Side-chain replacements in a minibinder against a tail assembly chaperone

The target was a tail assembly chaperone from Gammaproteobacteria.

Target sequence: MAKTPKSKETQKASTTQEDSNTPEVPKPTKVSLLDVKAGSLVSEIRDDTVSFYHNGEEFEVDIRIKQLPFEVTDDLHKRMNNKEDVTFEWISKALVDDKGDRLFTEQQVRDTFVQAMGSAIFDKVWGLDNIKKAVEKEAAKKKKVS

Starting binder sequence: SEAERLEERVDRILPLISQYISDFLRGRVDYAPGELQERIMALSPEDQALFRDIVEVLPGIDDYREAIMEAYRIIRSR

The predicted pose of the binder on its target:
Amino acid sequence: MAKTPKSKETQKASTTQEDSNTPEVPKPTKVSLLDVKAGSLVSEIRDDTVSFYHNGEEFEVDIRIKQLPFEVTDDLHKRMNNKEDVTFEWISKALVDDKGDRLFTEQQVRDTFVQAMGSAIFDKVWGLDNIKKAVEKEAAKKKKVS
Amino acid sequence: SEAERLEERVDRILPLISQYISDFLRGRVDYAPGELQERIMALSPEDQALFRDIVEVLPGIDDYREAIMEAYRIIRSR
């Protein structure tokens, strides 16, 4: 729900829980292997806004995230699962400026990020939103089978 | 709405779980009280109990992504 929260549904037939059943299943975007060979997916840069709390106050920062190639992300994931701290490295490789160039060195991430900002940015970088989408798709499949 | 309440609850809890799991998987066992602990304690009693229930299943999950997926499923089910 991208909307701000003030709309409150009256209870009516479905008092609270199931009334908003308006399913628009997004259809997948097709991509050609020729475009993939040309690097279309790994050249992708996405804009995002990250919120975090620091000393009880909420902050927002705008970031640009470059899609890293499979070899890089596969390595980072495996090292993370082996209890290696990859957070600073992953952030430094993924955050880019307006021209698509790396914005921070790993040392700059270590030296200038507060913990809450680093954690929030890392969640966007490693793909927390994709986890949410995967679980929601899983849940929608269960509903559809019945 | 229930969807908005779920989204707000996910936004409050899941990032805290993600940070906790990252520290746990990285082997940081001396996690000092700080912003994470303060934010956990600022949650409602119901959300604190949910956080605790999630943390209790994490040691059985070796993969970071799988652990986060399971946490989301638990939040969604409550």

All structures were modeled, and every statement about binding is a prediction drawn from them rather than a measurement.

(1) The first design carried Arg26→Val + Met69→Ala. Binder Arg26, in helix 1, had formed a salt bridge with target Asp85 and a hydrogen bond with Thr87, while Met69, in helix 4, had rested against target Ile131 and Val135. The pair was predicted to stabilize the complex, and this design became the parent for further replacements. Val26 only grazed target Lys83, Ala69 scarcely reached its former partners, and binder Arg76 lost its salt bridge to target Glu136. These losses did not explain the gain.

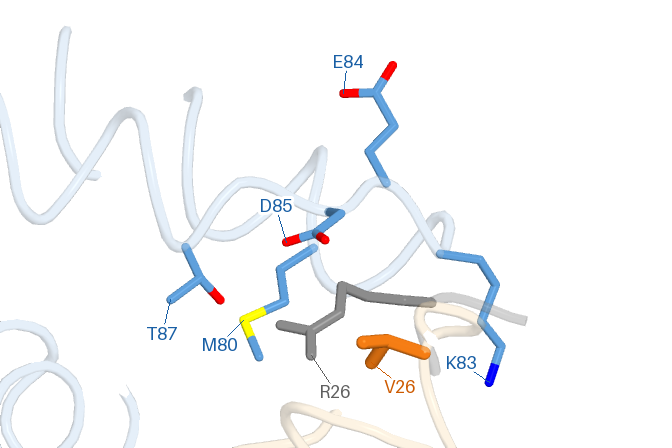
Arg26→Val near target Lys83, Asp85 and Thr87, with the old side chain gray, the new one orange and target residues blue. Dashes in these pictures mark polar contacts in a single prediction; the description keeps to bonds found in a majority of the models.

(2) In Ala42→Ser + Tyr64→Arg, the helix 2 alanine had no lasting target contact, whereas the helix 4 tyrosine had lain against target His77, Met80, Asn81 and Trp126, hydrogen-bonding to His77. A more stable complex was predicted, and both replacements were carried forward. Ser42 remained unengaged. Arg64 gave up target His77 but kept the packing against Met80 and Trp126 and its backbone hydrogen bond to Asn81. Its charge may have suited nearby target Asp123, although neither replacement was tested alone.

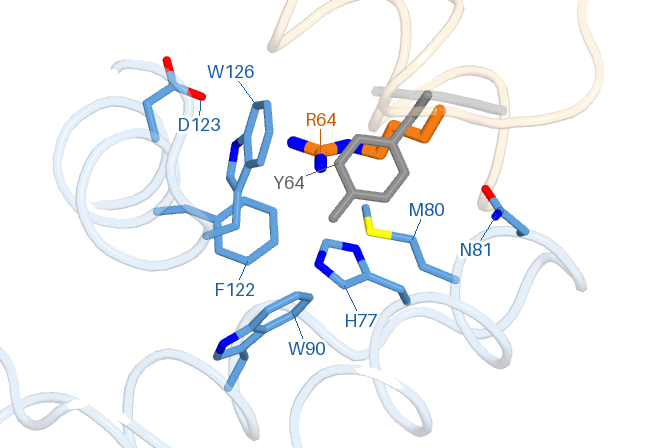
Tyr64→Arg among target His77, Met80, Asn81, Asp123 and Trp126.

(3) Asp11→Phe + Tyr72→His replaced a helix 1 aspartate that brushed target Lys132 and a helix 4 tyrosine that lay across target Lys132, Val135 and Glu136, hydrogen-bonding to the last. The design was predicted to destabilize the complex greatly and was dropped. No reliable binding arrangement emerged. Histidine may have been too short to match the tyrosine's contacts, but Phe11 could also have contributed.

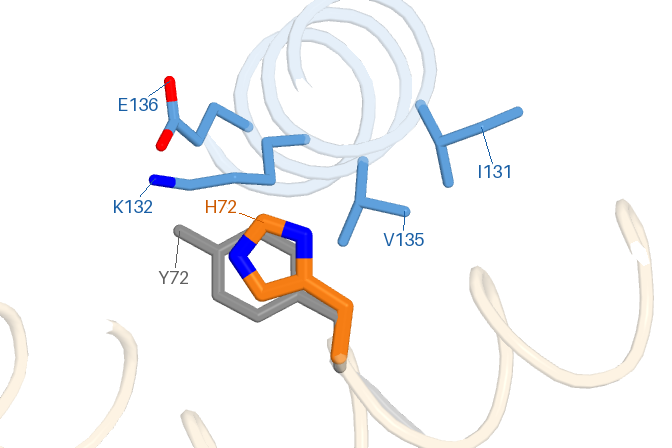
Tyr72→His, superimposed on the parent's pose, beside target Lys132, Val135 and Glu136.

(4) Asp63→Tyr altered the loop residue just before helix 4, which had hydrogen-bonded to target Asn81. Strong destabilization was predicted, so the parent stood. Tyr63 leaned on Asn81 without that bond, and the backbone of binder Arg64 lost its own bond to the same residue. The bulky ring probably disturbed this polar pairing, and new contacts from binder Glu35 to target His54 and Asn55 apparently did not compensate.

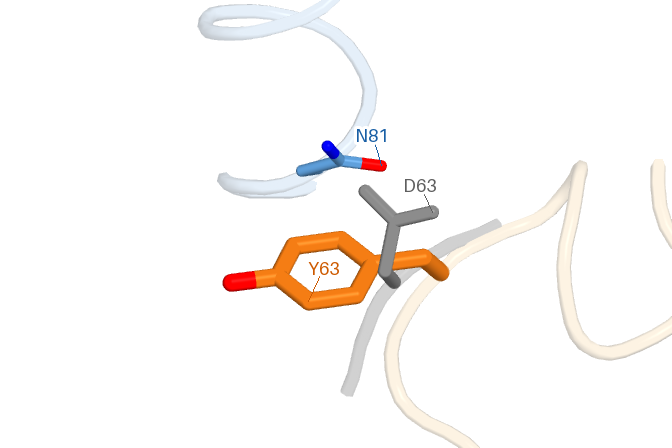
Asp63→Tyr next to target Asn81.

(5) Arg65→Glu + Arg76→Glu reversed two charges on helix 4. Arg65 had packed against target His77, Trp126 and Ile131, while Arg76 only skimmed target Val135, Glu136 and Ala139. The complex was predicted to be severely destabilized, and neither replacement was kept. The binder could not be placed with confidence. Glutamate plausibly lacked the reach and charge with which arginine lies against aromatic rings, and Glu76 may have repelled target Glu136.

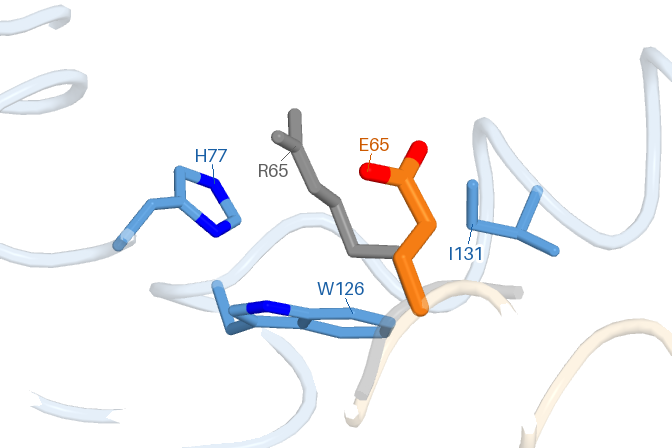
Arg65→Glu with target His77, Trp126 and Ile131.

(6) Asp63→Asn exchanged the carboxylate that bonded to target Asn81 for a similarly sized amide. This was predicted to destabilize the complex, and the aspartate stayed. Asn63 touched Asn81 but made no hydrogen bond, while the backbone bond from binder Arg64 survived. Size alone thus seemed insufficient, perhaps because a carboxylate is the stronger hydrogen-bond acceptor.

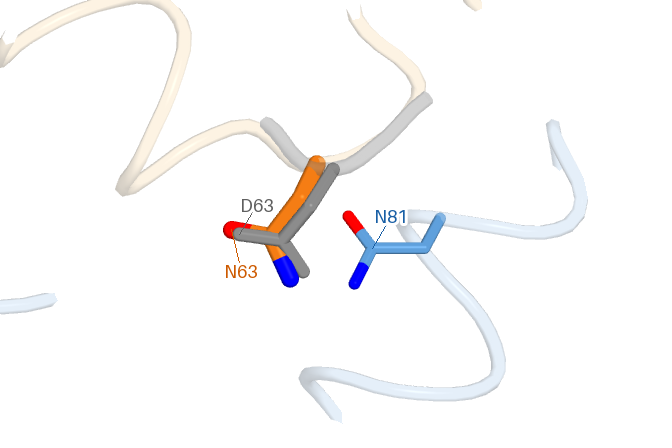
Asp63→Asn beside target Asn81.

(7) Asp63→Phe put a nonpolar ring in place of the same hydrogen-bonding partner of target Asn81. The prediction was a large destabilization, leaving the parent unchanged. As with tyrosine, the ring met Asn81 while the bonds from binder positions 63 and 64 disappeared. Binder Arg65 also came away from target His77 and Trp126, suggesting that bulk here unsettled the start of helix 4.

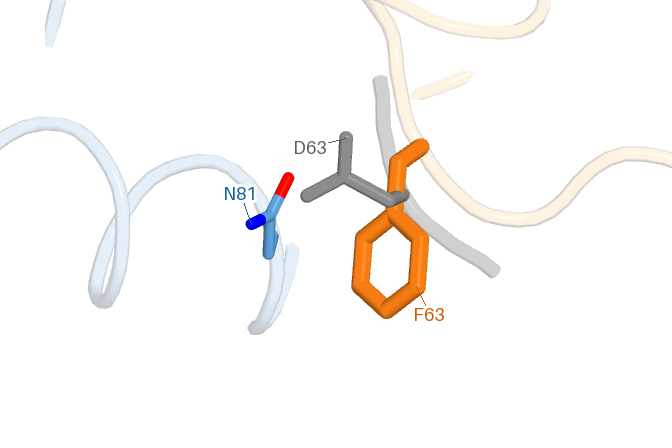
Asp63→Phe alongside target Asn81.

(8) Arg28→Val + Arg64→Phe changed a loop arginine that formed a salt bridge with target Asp85 and the arginine lying on target Met80 and Trp126. Together they were predicted to destabilize the complex and were set aside. Val28 still touched Asp85, and Phe64 reproduced the earlier packing and backbone bond. The missing salt bridge was a likely cause, though the charge at position 64 may also have mattered.

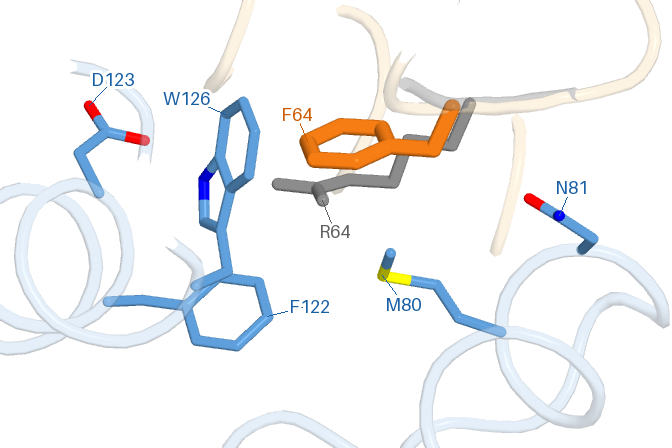
Arg64→Phe near target Met80, Asn81, Asp123 and Trp126.

(9) Arg28→Ala + Arg65→Ile replaced the salt-bridge partner of target Asp85 and the side chain spanning target His77, Trp126 and Ile131. Predicted stability fell sharply, and the parent was retained. There was no dependable pose to inspect. Alanine cannot form the salt bridge, and short, branched isoleucine probably could not cover the same surface as arginine.

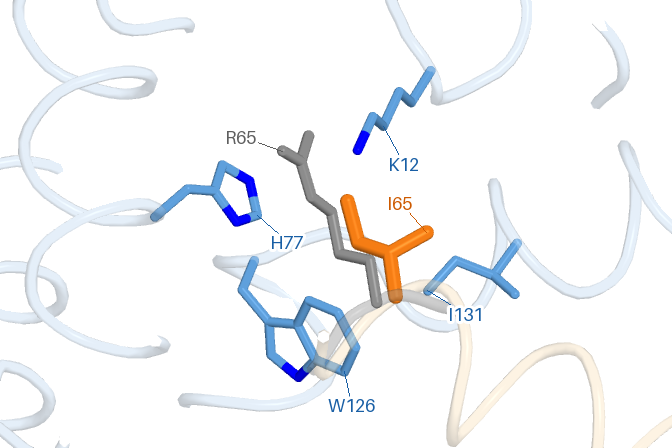
Arg65→Ile beside target His77, Trp126 and Ile131.

(10) Glu35→Ala shortened a helix 2 residue in glancing contact with target Tyr53, His54, Gln115 and Ala116. Predicted stability was essentially unchanged, and the replacement was not adopted. Ala35 kept only a faint touch on Gln115, so the glutamate appeared to have contributed little.

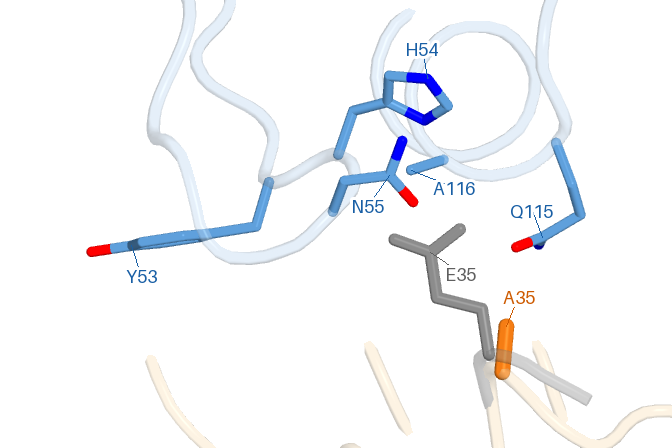
Glu35→Ala with target Tyr53, His54, Gln115 and Ala116.

(11) Arg28→Pro + Arg65→Gln again changed the arginines that paired with target Asp85 and lay against target His77, Trp126 and Ile131. The design was predicted to destabilize the complex substantially and was discarded. Pro28 made no lasting contact, and binder Gln19 left target Ser119, yet Gln65 retained the arginine's packing partners. The cost may have come from either lost charge or from proline constraining the loop.

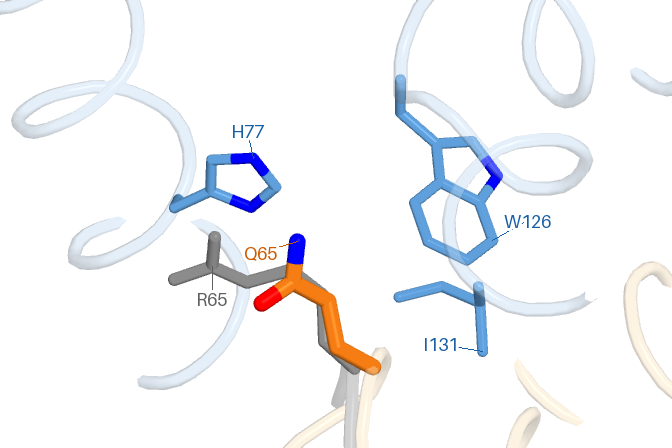
Arg65→Gln among target His77, Trp126 and Ile131.

(12) Phe24→Lys replaced a helix 1 residue with no persistent target contact. It was predicted to stabilize the complex and gave the new parent. Lys24 likewise stayed clear of the target, but binder Gln19 gained a hydrogen bond to target Ser119, and binder Leu25 settled against target Met80. The benefit therefore seemed indirect, possibly through a small shift in the seating of helix 1.

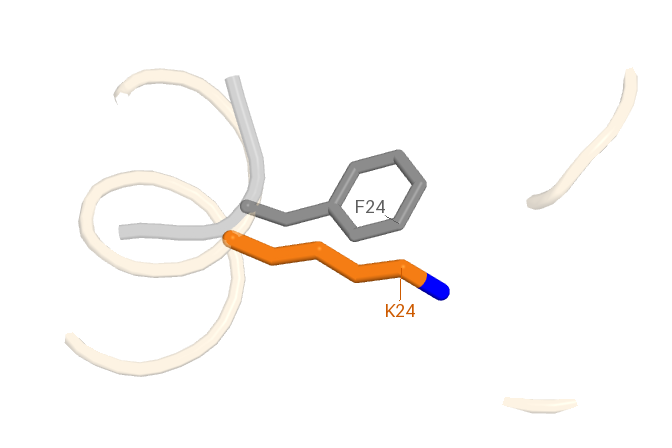
Phe24→Lys, with no target residue near enough to be drawn.

(13) Glu35→Leu removed a glutamate that, in this parent, packed against target His54 and hydrogen-bonded to it and to the Asn55 backbone. The complex was predicted to be neither appreciably stabilized nor destabilized, and the parent remained. Leu35 rested on target Ala116 instead, while binder Gln19 lost its bond to target Ser119. As with alanine, the outcome suggested that the glutamate was dispensable.

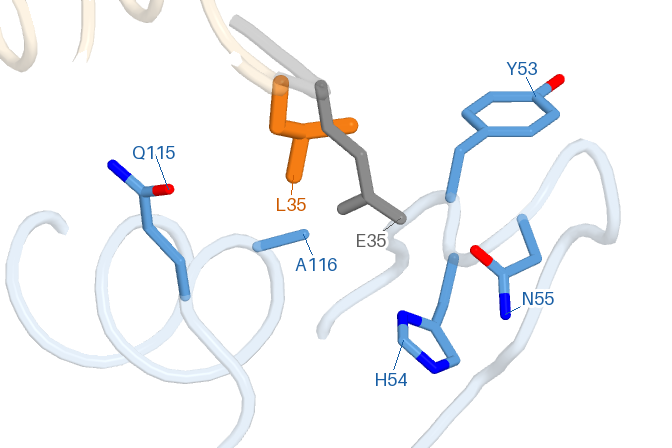
Glu35→Leu near target His54, Asn55 and Ala116.

(14) Arg64→Gln + Tyr72→Trp altered the arginine on target Met80 and Trp126 and the tyrosine on target Lys132, Val135 and Glu136. A major destabilization was predicted, and the pair was not retained. Modeling gave no trustworthy placement. Tryptophan is larger than tyrosine and lacks its hydroxyl, so it may have fitted poorly, but the shorter, uncharged Gln64 could equally have been responsible.

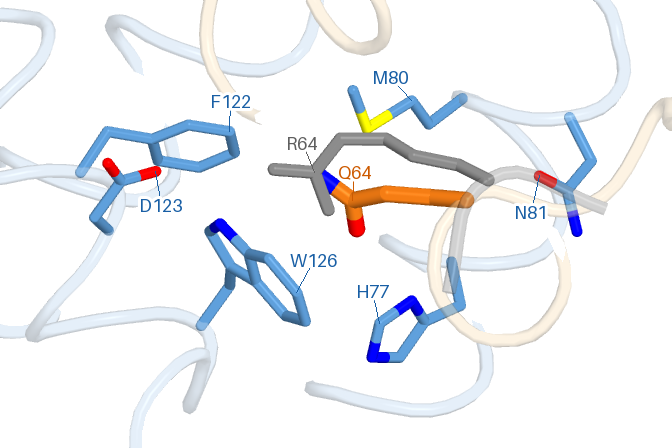
Arg64→Gln with target His77, Met80, Asn81 and Trp126.

(15) In Asp23→Arg + Ile68→Ser, the helix 1 aspartate had hydrogen-bonded to target Gln115, and the helix 4 isoleucine had pressed against target Trp126. The combination was predicted to destabilize the complex strongly and went no further. Arg23 found no steady partner, and binder Gln19 and Leu25 lost hold of target Ser119 and Met80. Ser68 still met Trp126, though with little nonpolar surface to offer. These changes presumably outweighed a new salt bridge from binder Arg64 to target Asp123.

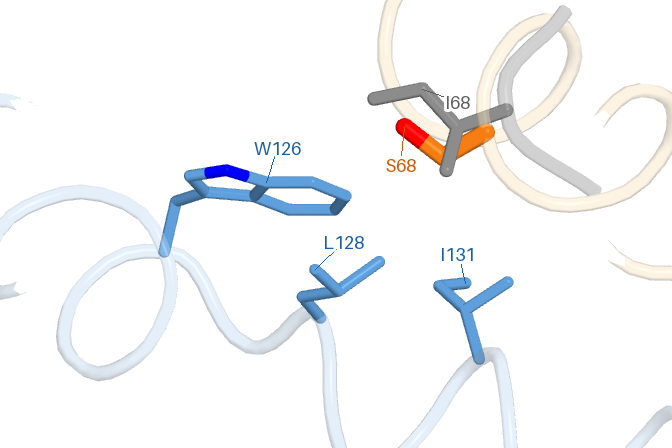
Ile68→Ser beside target Trp126, Leu128 and Ile131.

(16) Arg64→Gln + Tyr72→Glu replaced the arginine covering target Met80 and Trp126 and the tyrosine bonded to target Glu136. The predicted complex was far less stable, so the parent was kept. No credible binding geometry was obtained. Glu72 would have removed the aromatic packing and might have repelled target Glu136, although its effect could not be separated from that of Gln64.

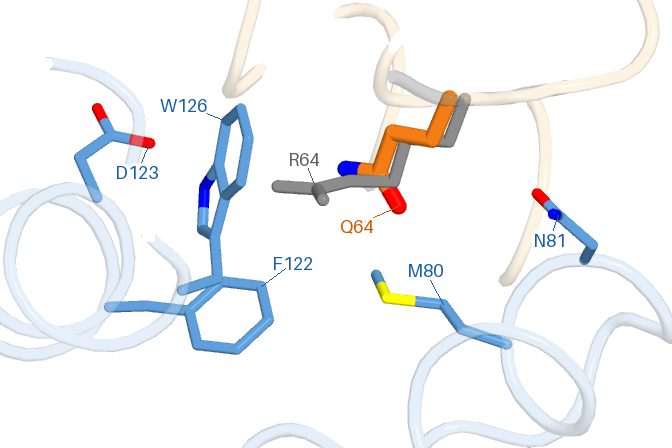
Arg64→Gln, superimposed on the parent's pose, near target Met80, Asn81 and Trp126.

Design 12 was the best overall, combining Phe24→Lys + Arg26→Val + Ala42→Ser + Tyr64→Arg + Met69→Ala. It had a confidently modeled interface and was predicted to form a far more stable complex than the starting binder.

Final binder sequence: SEAERLEERVDRILPLISQYISDKLVGRVDYAPGELQERIMSLSPEDQALFRDIVEVLPGIDDRREAIAEAYRIIRSR

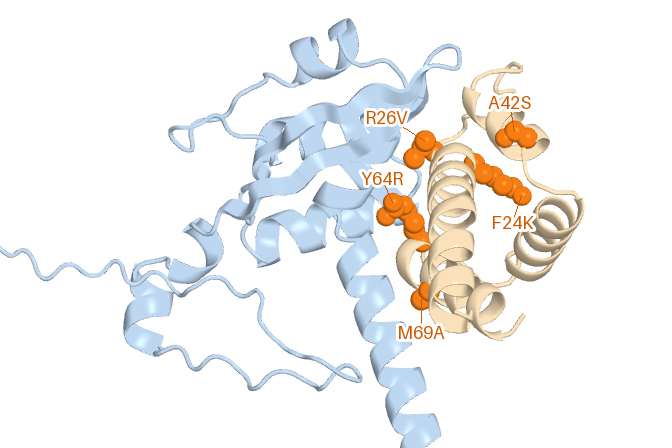
The whole final complex, with the target pale blue, the binder pale orange and side chains that differ from the start as orange spheres.

The predictions favored a binder anchored by helix 4 and the preceding loop. The clearest preference was for a small, charged acceptor, Asp63, facing target Asn81. Long, positive Arg64 and Arg65 and nonpolar Ile68 surrounded target Trp126, while Tyr72 supplied a ring and a hydrogen bond at target Glu136, and loop Arg28 paired with target Asp85. Support for these side chains came only from combined replacements. Binder Leu14, Ser18, Arg39 and Arg73 engaged target Leu128, Asp123, Tyr53 and Glu138, respectively, but were never varied. Lysine was favored over phenylalanine at binder position 24, and position 35 tolerated alanine or leucine. The predictions disfavored an amide or aromatic ring at binder position 63, along with combinations that removed the positive charge at 28, 64 or 65, replaced Tyr72, or changed Asp23 and Ile68 together.